The starting design is a 126-residue nanobody modelled against the TubC N-terminal docking domain-containing protein from Aquabacterium sp.

Target sequence: MDDFFALPAFKPQDALVNLRRQLRELKLTERAGGELVRFELAGDTVVELKAEADAIAARIARRPARTPEWDSRRIASSADLRAFADDAKKRVSRWAEDRD

Starting nanobody: QVQLVESGGGSVQAGGSLRLSCAASGNLSSFDLLGWFRQAPGKEREGVAALIIVLRSAYYADSVKGRFTVSLDNAKNTVYLQMNSLKPEDTALYYCAAVKKFDDNVENWRGAIDYWGQGTQVTVSA

Here is the predicted structure of the unmutated complex.
């Protein structure tokens, strides 16, 4: 690397490993199959992730449901990853309050 | 206001080891990056190592690769710089620095540093 301040290229496979760990810490159940990774809350899929050549294609449920409405996200940087993880933490926390 | 406090500096003979700590007054997960810098007398401050915090991924200046390692302890809200095989040319005042949040589409974080520590002296005798 010729410039210390240059960020390394985003590596979606490595970032996916870190995002999966963060989602498991939210007590979501991971279901992986082939290229698609799903995370469930009480049997409902609430997050779907797929690593692509230069990004993670992600979607997150607006609320848990068998067929939820989805918000789609493209994660192509560490900043995008942090934003998605923070959003997931907020949603999961809100969904827990709604069940109480 | 976030404060960064370095510690762990000191004097050691060439070939020795030291571990520097950078403790943050705020939550480390609120930063996008923490960097280590050093400045020797009469020289410009130079980058040593950087940690992209959400990825727990570090990279290093060529002059320290293989000898220095960054690690993160979330429980203690502290980043460490383990310095092995120290050389006299590693003698410097070592600073930690933090980037709160990258601008959108940033590929280079020069000029994005929000907080600097006061520094800790490392002196390596021949």
């Amino acid at each position: 690397m010729d410039d210390f301040f240059a960020l390394p290229a985003f590596k979606p496979q490595d970032a996916l490993v870190n995002l999966r760990r963060q989602l498991r810490e939210l007590k979501l159940t991971e279901r992986a199959g082939g290229e698609l990774v799903r995370f469930e809350l009480a049997g409902d899929t609430v997050v779907e992730l797929k690593a692509e050549a230069d990004a993670i294609a992600a979607r997150i449920a607006r609320r848990p449901a068998r067929t939820p409405e989805w918000d789609s996200r493209r994660i192509a940087s560490s900043a995008d990853l942090r934003a998605f993880a923070d959003d997931a933490k907020k949603r999961v926390s809100r969904w827990a309050e709604d069940r109480d | 206001q976030v404060q960064l406090v370095e510690s762990g500096g000191g004097s050691v003979q060439a070939g020795g080891s030291l571990r520097l700590s950078c403790a943050a007054s705020g939550n480390l997960s609120s930063f996008d990056l923490l960097g280590w810098f050093r400045q020797a007398p009469g020289k410009e401050r130079e980058g040593v190592a950087a940690l992209i915090i959400v990825l727990r991924s570090a990279y290093y200046a060529d002059s320290v690769k293989g000898r220095f390692t960054v690690s993160l302890d979330n429980a203690k809200n502290t980043v460490y710089l383990q310095m092995n095989s120290l050389k006299p040319e590693d003698t410097a005042l070592y600073y930690c620095a933090a980037v709160k949040k990258f601008d959108d589409n940033v590929e280079n974080w020069r000029g994005a540093i929000d907080y600097w520590g006061q520094g800790t002296q490392v002196t390596v005798s021949a």

The nanobody spans two parts of the target. Its F37, I52, Y59, F102 and W109 gather around the hydrophobic F4, F5, L7 and P8 of the target's N-terminal loop. On the target's helices, binder V54 and L55 cover S78 and L81, while binder D32 forms a salt bridge with R82. All structures and binding effects described here are computational estimates that experiments would have to confirm.

Each variant is made from the parent sequence, meaning the best design so far. Substitutions are always in the binder, and the partners they touch belong to the target.

The first variant is Y59N + F102L. Y59, in CDR2, lies against F4 and P8 and hydrogen-bonds to the F4 backbone, while F102, in CDR3, rests on L7. Predicted binding is weaker. N59 keeps the hydrogen bond but loses the packing, and L102 still reaches L7. The lost tyrosine ring is a plausible cause, although the two effects cannot be separated.

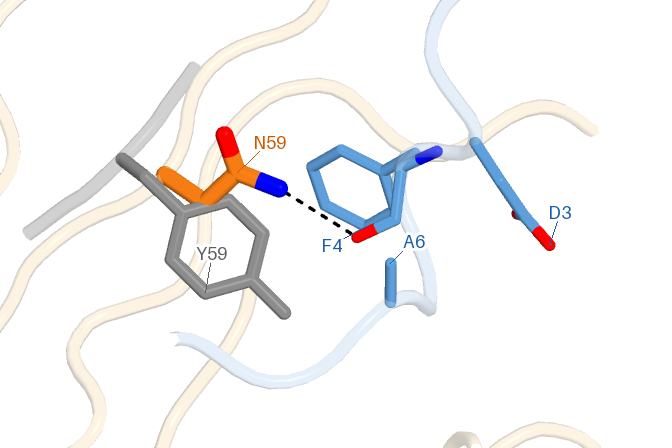
Y59N near target D3, F4 and A6, with the old binder laid onto the new pose, the old side chain in gray, the new in orange and the target residues in blue. Here and below, any dashes link polar atoms that lie close in one sampled model; the text counts only contacts that most of the models share.

D32L + Y59D changes the same tyrosine along with the CDR1 aspartate that pairs with R82. Computed binding goes down sharply, and the nanobody can no longer be placed reliably. Leucine cannot form the salt bridge, and aspartate brings a charge to a hydrophobic patch, so both parts of the interface may suffer.

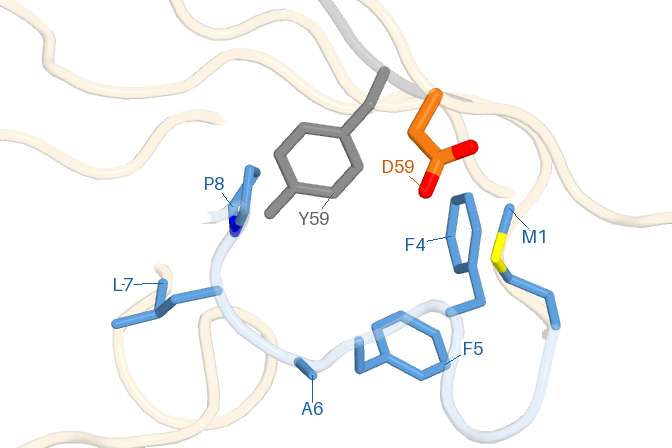
Y59D beside the target loop, including F4, F5, L7 and P8.

In R56I + Y59W + R110Y, Y59 is replaced together with two arginines: R56, close to the like-charged R21, and R110, which pairs with D3 and leans on F5. The combination is predicted to destabilize the complex. No dependable structure emerges, but any relief from charge repulsion seems outweighed, perhaps by the bulkier ring or the missing salt bridge.

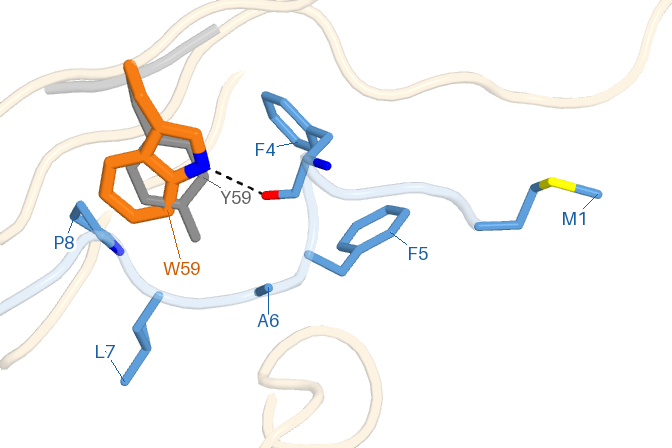
Y59W with target F4, F5, L7 and P8 nearby.

L55M + R110G removes that same R110 side chain and alters L55, which touches A15, S78 and L81 and has a backbone hydrogen bond to N18. Predicted affinity increases, and this becomes the parent sequence. M55 lies along D14, A15, N18 and L81, while G110 only grazes F4. The nanobody shifts, bringing its D32 against A79 and its framework residues E44 and R45 to M1 and D3, although its F37 leaves F5. The new seating may more than repay the lost salt bridge, and either substitution could be responsible.

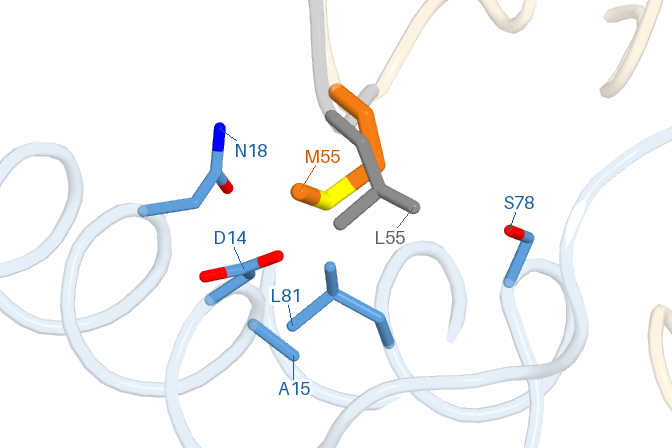
L55M among target D14, A15, N18, S78 and L81.

Next comes G111N, at a CDR3 position with no persistent contact with the target. It is predicted to strengthen binding and joins the parent sequence. N111 has no lasting partner on the target either, so contacts do not explain the gain. One possibility is that replacing a flexible glycine helps CDR3 hold a useful shape.

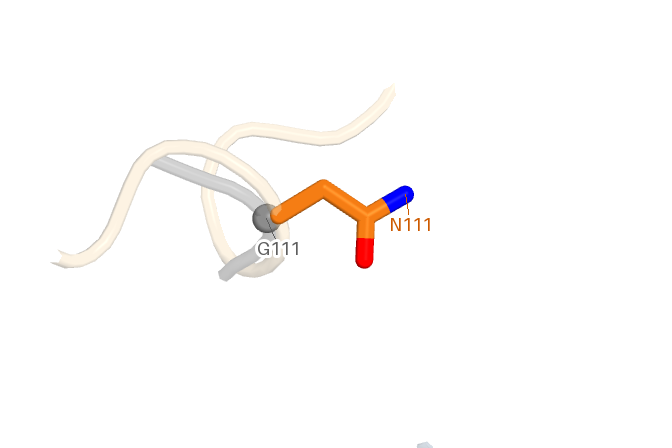
G111N, with no target residue close enough to be drawn.

F31W + D32W + K101L centers on the region around target R82. F31 makes a backbone hydrogen bond to that arginine, D32 pairs with its charge and touches A79, and K101 brushes A79. Predicted binding is much weaker, with no well-defined binding mode. Two tryptophans may crowd the helix, and neither replaces the negative charge.

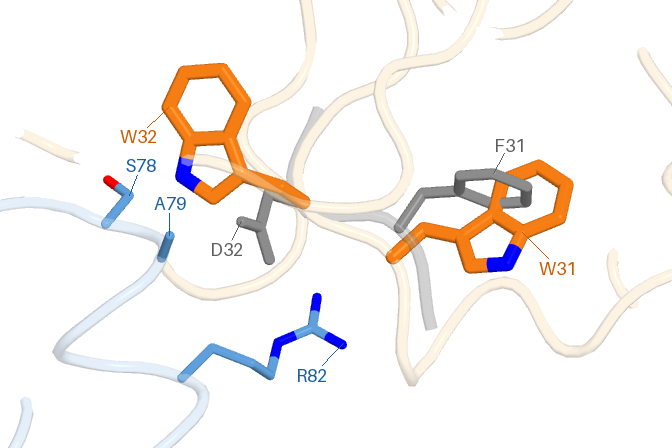
D32W and F31W near target S78, A79 and R82, with the variant laid onto the parent's pose.

Y59N now appears alone, in a parent sequence whose Y59 lies against F5, L7 and P8. The substitution is predicted to destabilize the complex severely and leaves the nanobody's position uncertain. Here the effect belongs to one residue. A small amide probably cannot cover the nonpolar surface that the ring spans, which also fits the earlier result with Y59N.

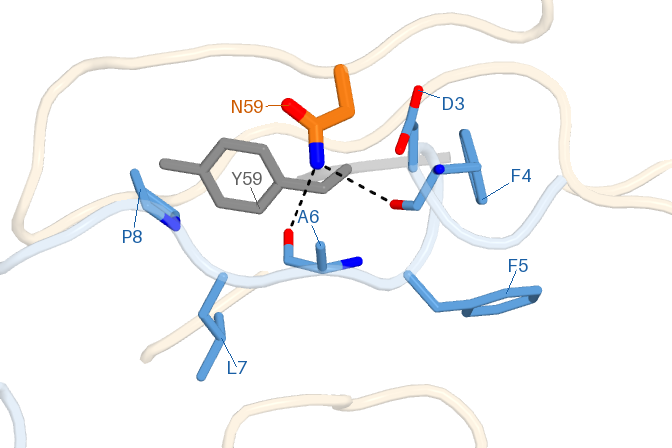
Y59N alongside the target stretch from D3 to P8.

S30E + V54T changes a serine at the fringe of R82 and a valine that nestles among S78, L81 and R82, with a backbone hydrogen bond to N18. Predicted affinity decreases greatly. E30 finds no steady partner. T54 keeps the N18 bond and adds one to S78, but stops packing against L81 and R82. Threonine is about the size of valine, so if position 54 is responsible, polarity is the likely problem. An extra hydrogen bond need not make up for lost packing.

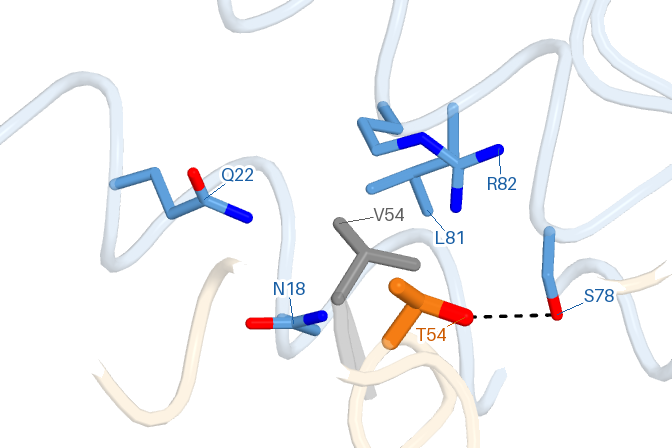
V54T surrounded by target N18, Q22, S78, L81 and R82.

In S29R + F102I, the outgoing serine has a backbone hydrogen bond to R82, and the phenylalanine touches L7 while bonding backbone to backbone with A79. Computed binding drops steeply. The nanobody shifts and both hydrogen bonds disappear, although I102 still meets L7. R29 only skims R82, possibly because the charges repel. Even backbone bonds can depend on how side chains position a loop.

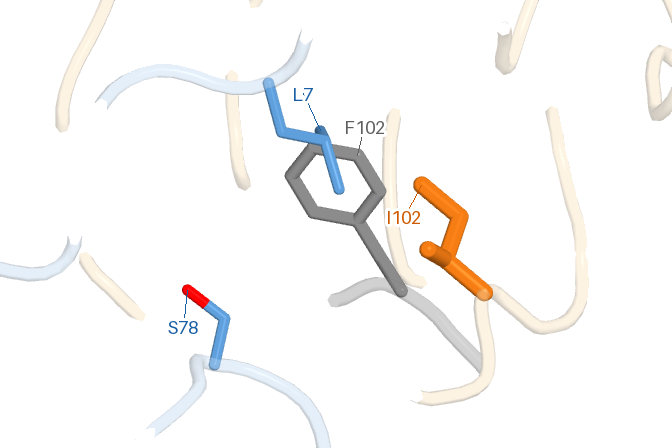
F102I next to target L7 and S78.

S30D + L33F + K101T replaces three residues that make only glancing contact, with R82, L7 and A79 respectively. Together they are predicted to weaken binding substantially, and no trustworthy arrangement is found. Such light contacts do not account for the loss, though the larger ring at position 33 might disturb the binder's own packing.

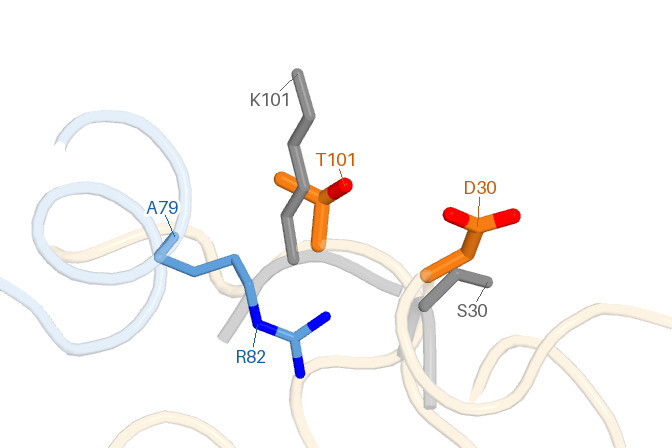
K101T and S30D near target A79 and R82, with the variant laid onto the parent's pose.

Y59L + D104M + N105D alters the tyrosine on F5, L7 and P8 and two polar CDR3 residues. D104 fits against A9, F10, S77 and S78, hydrogen-bonding to both the side chain and backbone of S78. N105 bonds to the backbones of F10 and A76. Predicted binding is far weaker. The nanobody adopts a different pose, with L59 on F4 and P8, M104 scarcely reaching A79 and D80, and D105 disengaged. Losing the polar network probably matters: methionine cannot reproduce aspartate's hydrogen bonds, and aspartate lacks the donor that asparagine offers to backbone carbonyls.

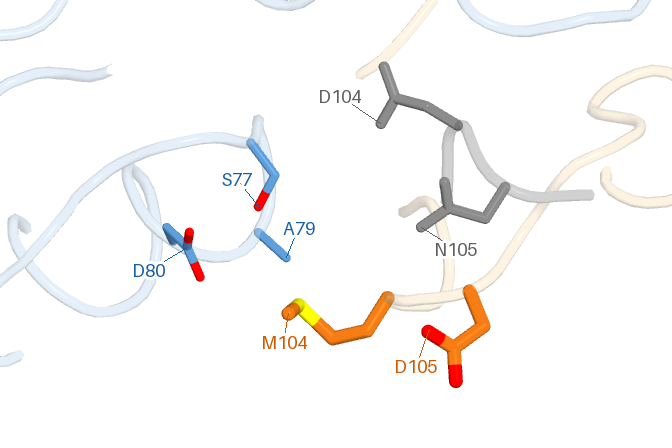
D104M and N105D near target S77, A79 and D80, with the old binder laid onto the new pose.

L33M is a single, conservative substitution at a CDR1 residue that just brushes L7. Predicted affinity falls markedly, and the model settles on no clear pose. The contact with L7 offers little explanation. Since the variant containing L33F also fares badly, leucine's branched shape may be supporting the binding loops.

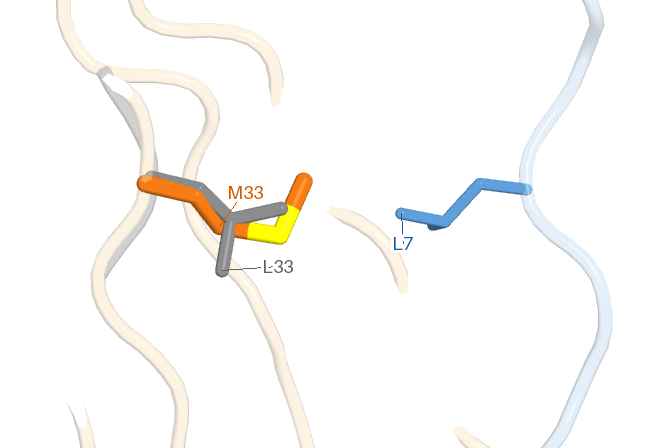
L33M beside target L7, with the variant laid onto the parent's pose.

F102I + N105Y changes the residue that meets L7 and A79 and the one that links the F10 and A76 backbones. The pair is predicted to destabilize the complex greatly. In a shifted pose, I102 retains L7 but loses the A79 bond, and Y105 makes no lasting contact. Both variants containing F102I move and lose that bond, which suggests, without proving, that the phenyl ring helps seat CDR3.

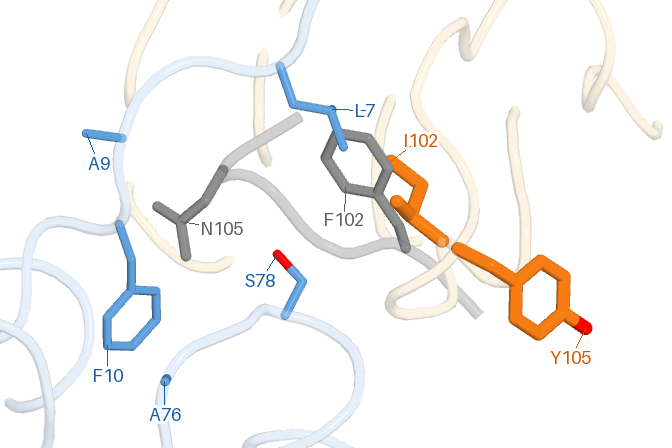
F102I and N105Y with target L7, A9, F10, A76 and S78.

S30G + R56Y + W109L involves all three CDRs. S30 grazes R82, R56 sits near R21, and W109 lies on F5 and L7 while hydrogen-bonding to the F5 backbone. Computed binding goes down. G30 remains marginal and Y56 has no steady partner. L109 still touches F5 and L7, but has no indole NH to donate a hydrogen bond, which may explain part of the loss.

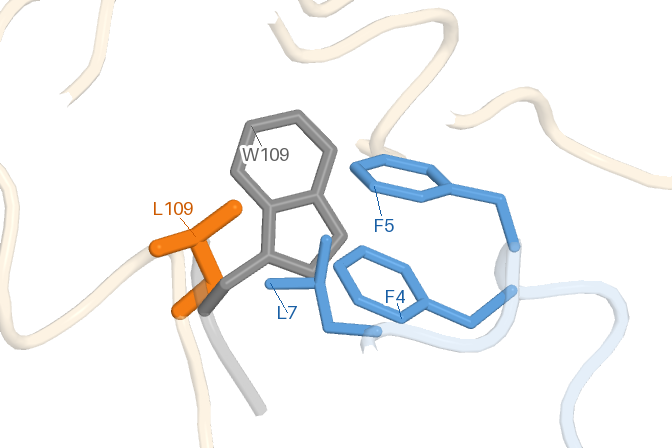
W109L against target F4, F5 and L7.

In F31I + M55L + K101D, the residues replaced are F31, with its backbone bond to R82, M55, along D14, A15, N18 and L81, and K101, at the edge of A79. Predicted binding is stronger, and all three substitutions pass into the parent sequence. I31 has no steady contact and the restored L55 touches only N18 and L81, but D101 forms a salt bridge with R82. Trading a positive charge for a negative one beside that arginine is the likeliest benefit, though no variant isolates it.

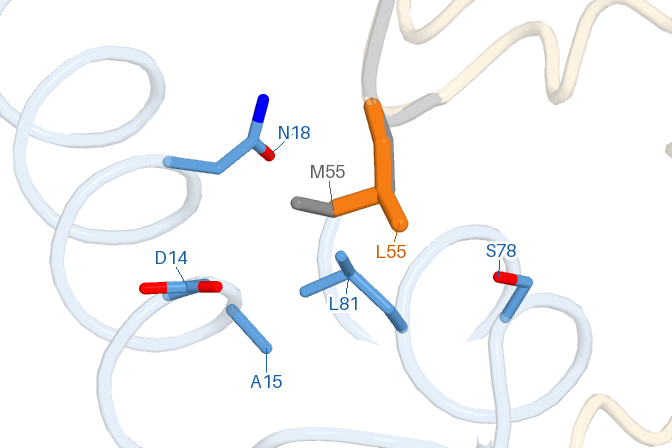
M55L among target D14, A15, N18, S78 and L81.

V54F + N108S enlarges the valine set among S78, L81 and R82 and shortens an asparagine resting on F4. Predicted affinity decreases sharply, with no reliable placement of the nanobody. Phenylalanine may be too large for the space. Taken with the V54T variant, this suggests a site suited to a small nonpolar side chain.

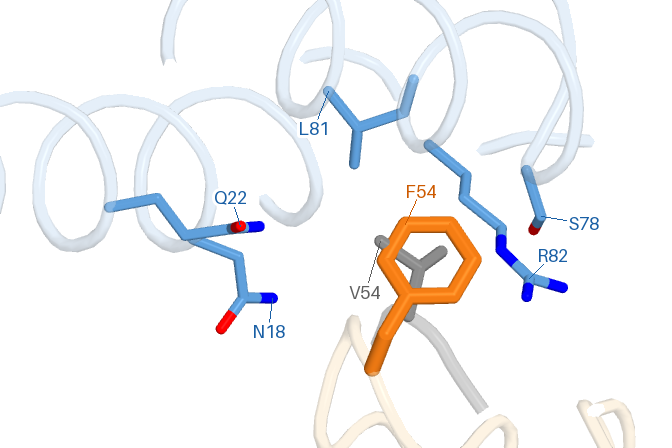
V54F with target N18, Q22, S78, L81 and R82.

D32N + W109L neutralizes an aspartate that touches A79 and pairs with R82, and replaces the tryptophan on F5 and L7. It is predicted to weaken binding greatly, and the complex is poorly defined. The earlier variant with W109L keeps a defined pose, hinting that the charge on D32 matters even with D101 present, although the backgrounds differ.

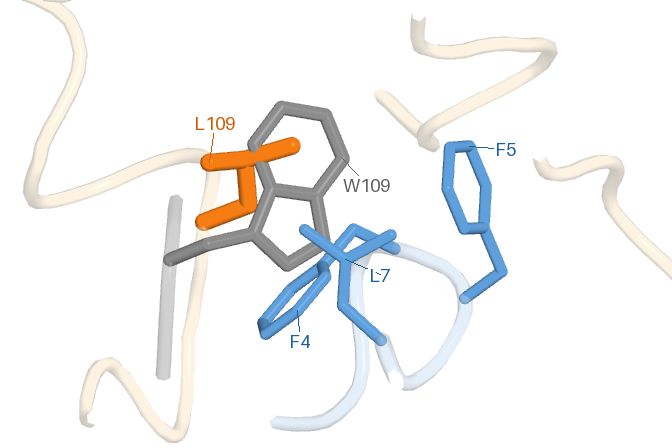
W109L near target F4, F5 and L7.

L55P + D101E + N108Y changes the leucine on N18 and L81, the aspartate recently paired with R82, and the asparagine on F4. Computed binding goes down by a wide margin, and no convincing pose is available to show why. Proline might distort CDR2, glutamate might misplace the charge, or tyrosine might crowd F4.

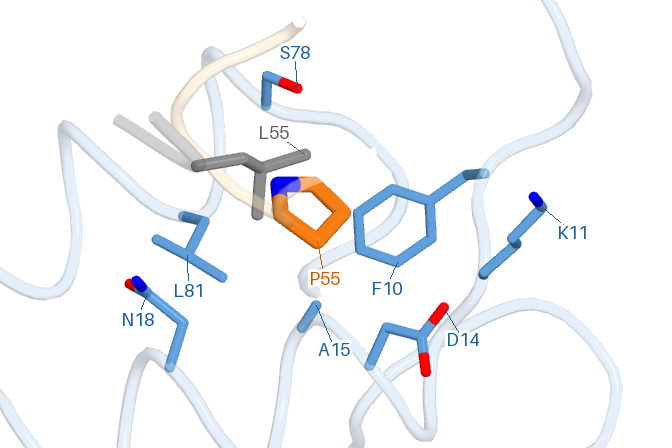
L55P near target residues including A15, N18, S78 and L81.

The best design overall is therefore the one produced by F31I + M55L + K101D. With position 55 back to leucine, it differs from the start by F31I + K101D + R110G + G111N. Its predicted binding is much stronger than that of the starting design, and its interface is modelled with confidence.

Final nanobody: QVQLVESGGGSVQAGGSLRLSCAASGNLSSIDLLGWFRQAPGKEREGVAALIIVLRSAYYADSVKGRFTVSLDNAKNTVYLQMNSLKPEDTALYYCAAVKDFDDNVENWGNAIDYWGQGTQVTVSA

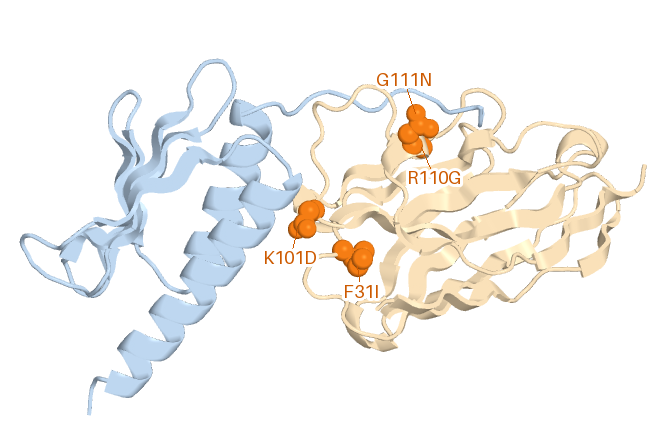
The whole final complex, with the target in pale blue, the binder in pale orange and the side chains that differ from the start as orange spheres.

The predictions favor a binder that holds the target's N-terminal loop and helices together. For the loop's F5, L7 and P8, they favor the aromatic binder residues Y59, F102 and W109, with the tryptophan also bonding to the target backbone. On the helices, they favor a compact nonpolar V54, leucine or methionine at 55, and aspartates at 32 and 101 around target R82. Between these regions, the short polar D104 and N105 supply hydrogen bonds to target S78, F10 and A76. Binder L33 and N111 are also preferred despite little direct contact, and G110 accompanies a predicted gain.

The clearest substitutions to avoid, each tested alone, are Y59N and L33M. With less certainty, because they come from combined substitutions, the predictions also argue against polarity or bulk at 54, proline at 55, removing the charge at 32, replacing the rings at 102 and 109 with aliphatic side chains, and giving up the hydrogen-bonding groups at 104 and 105.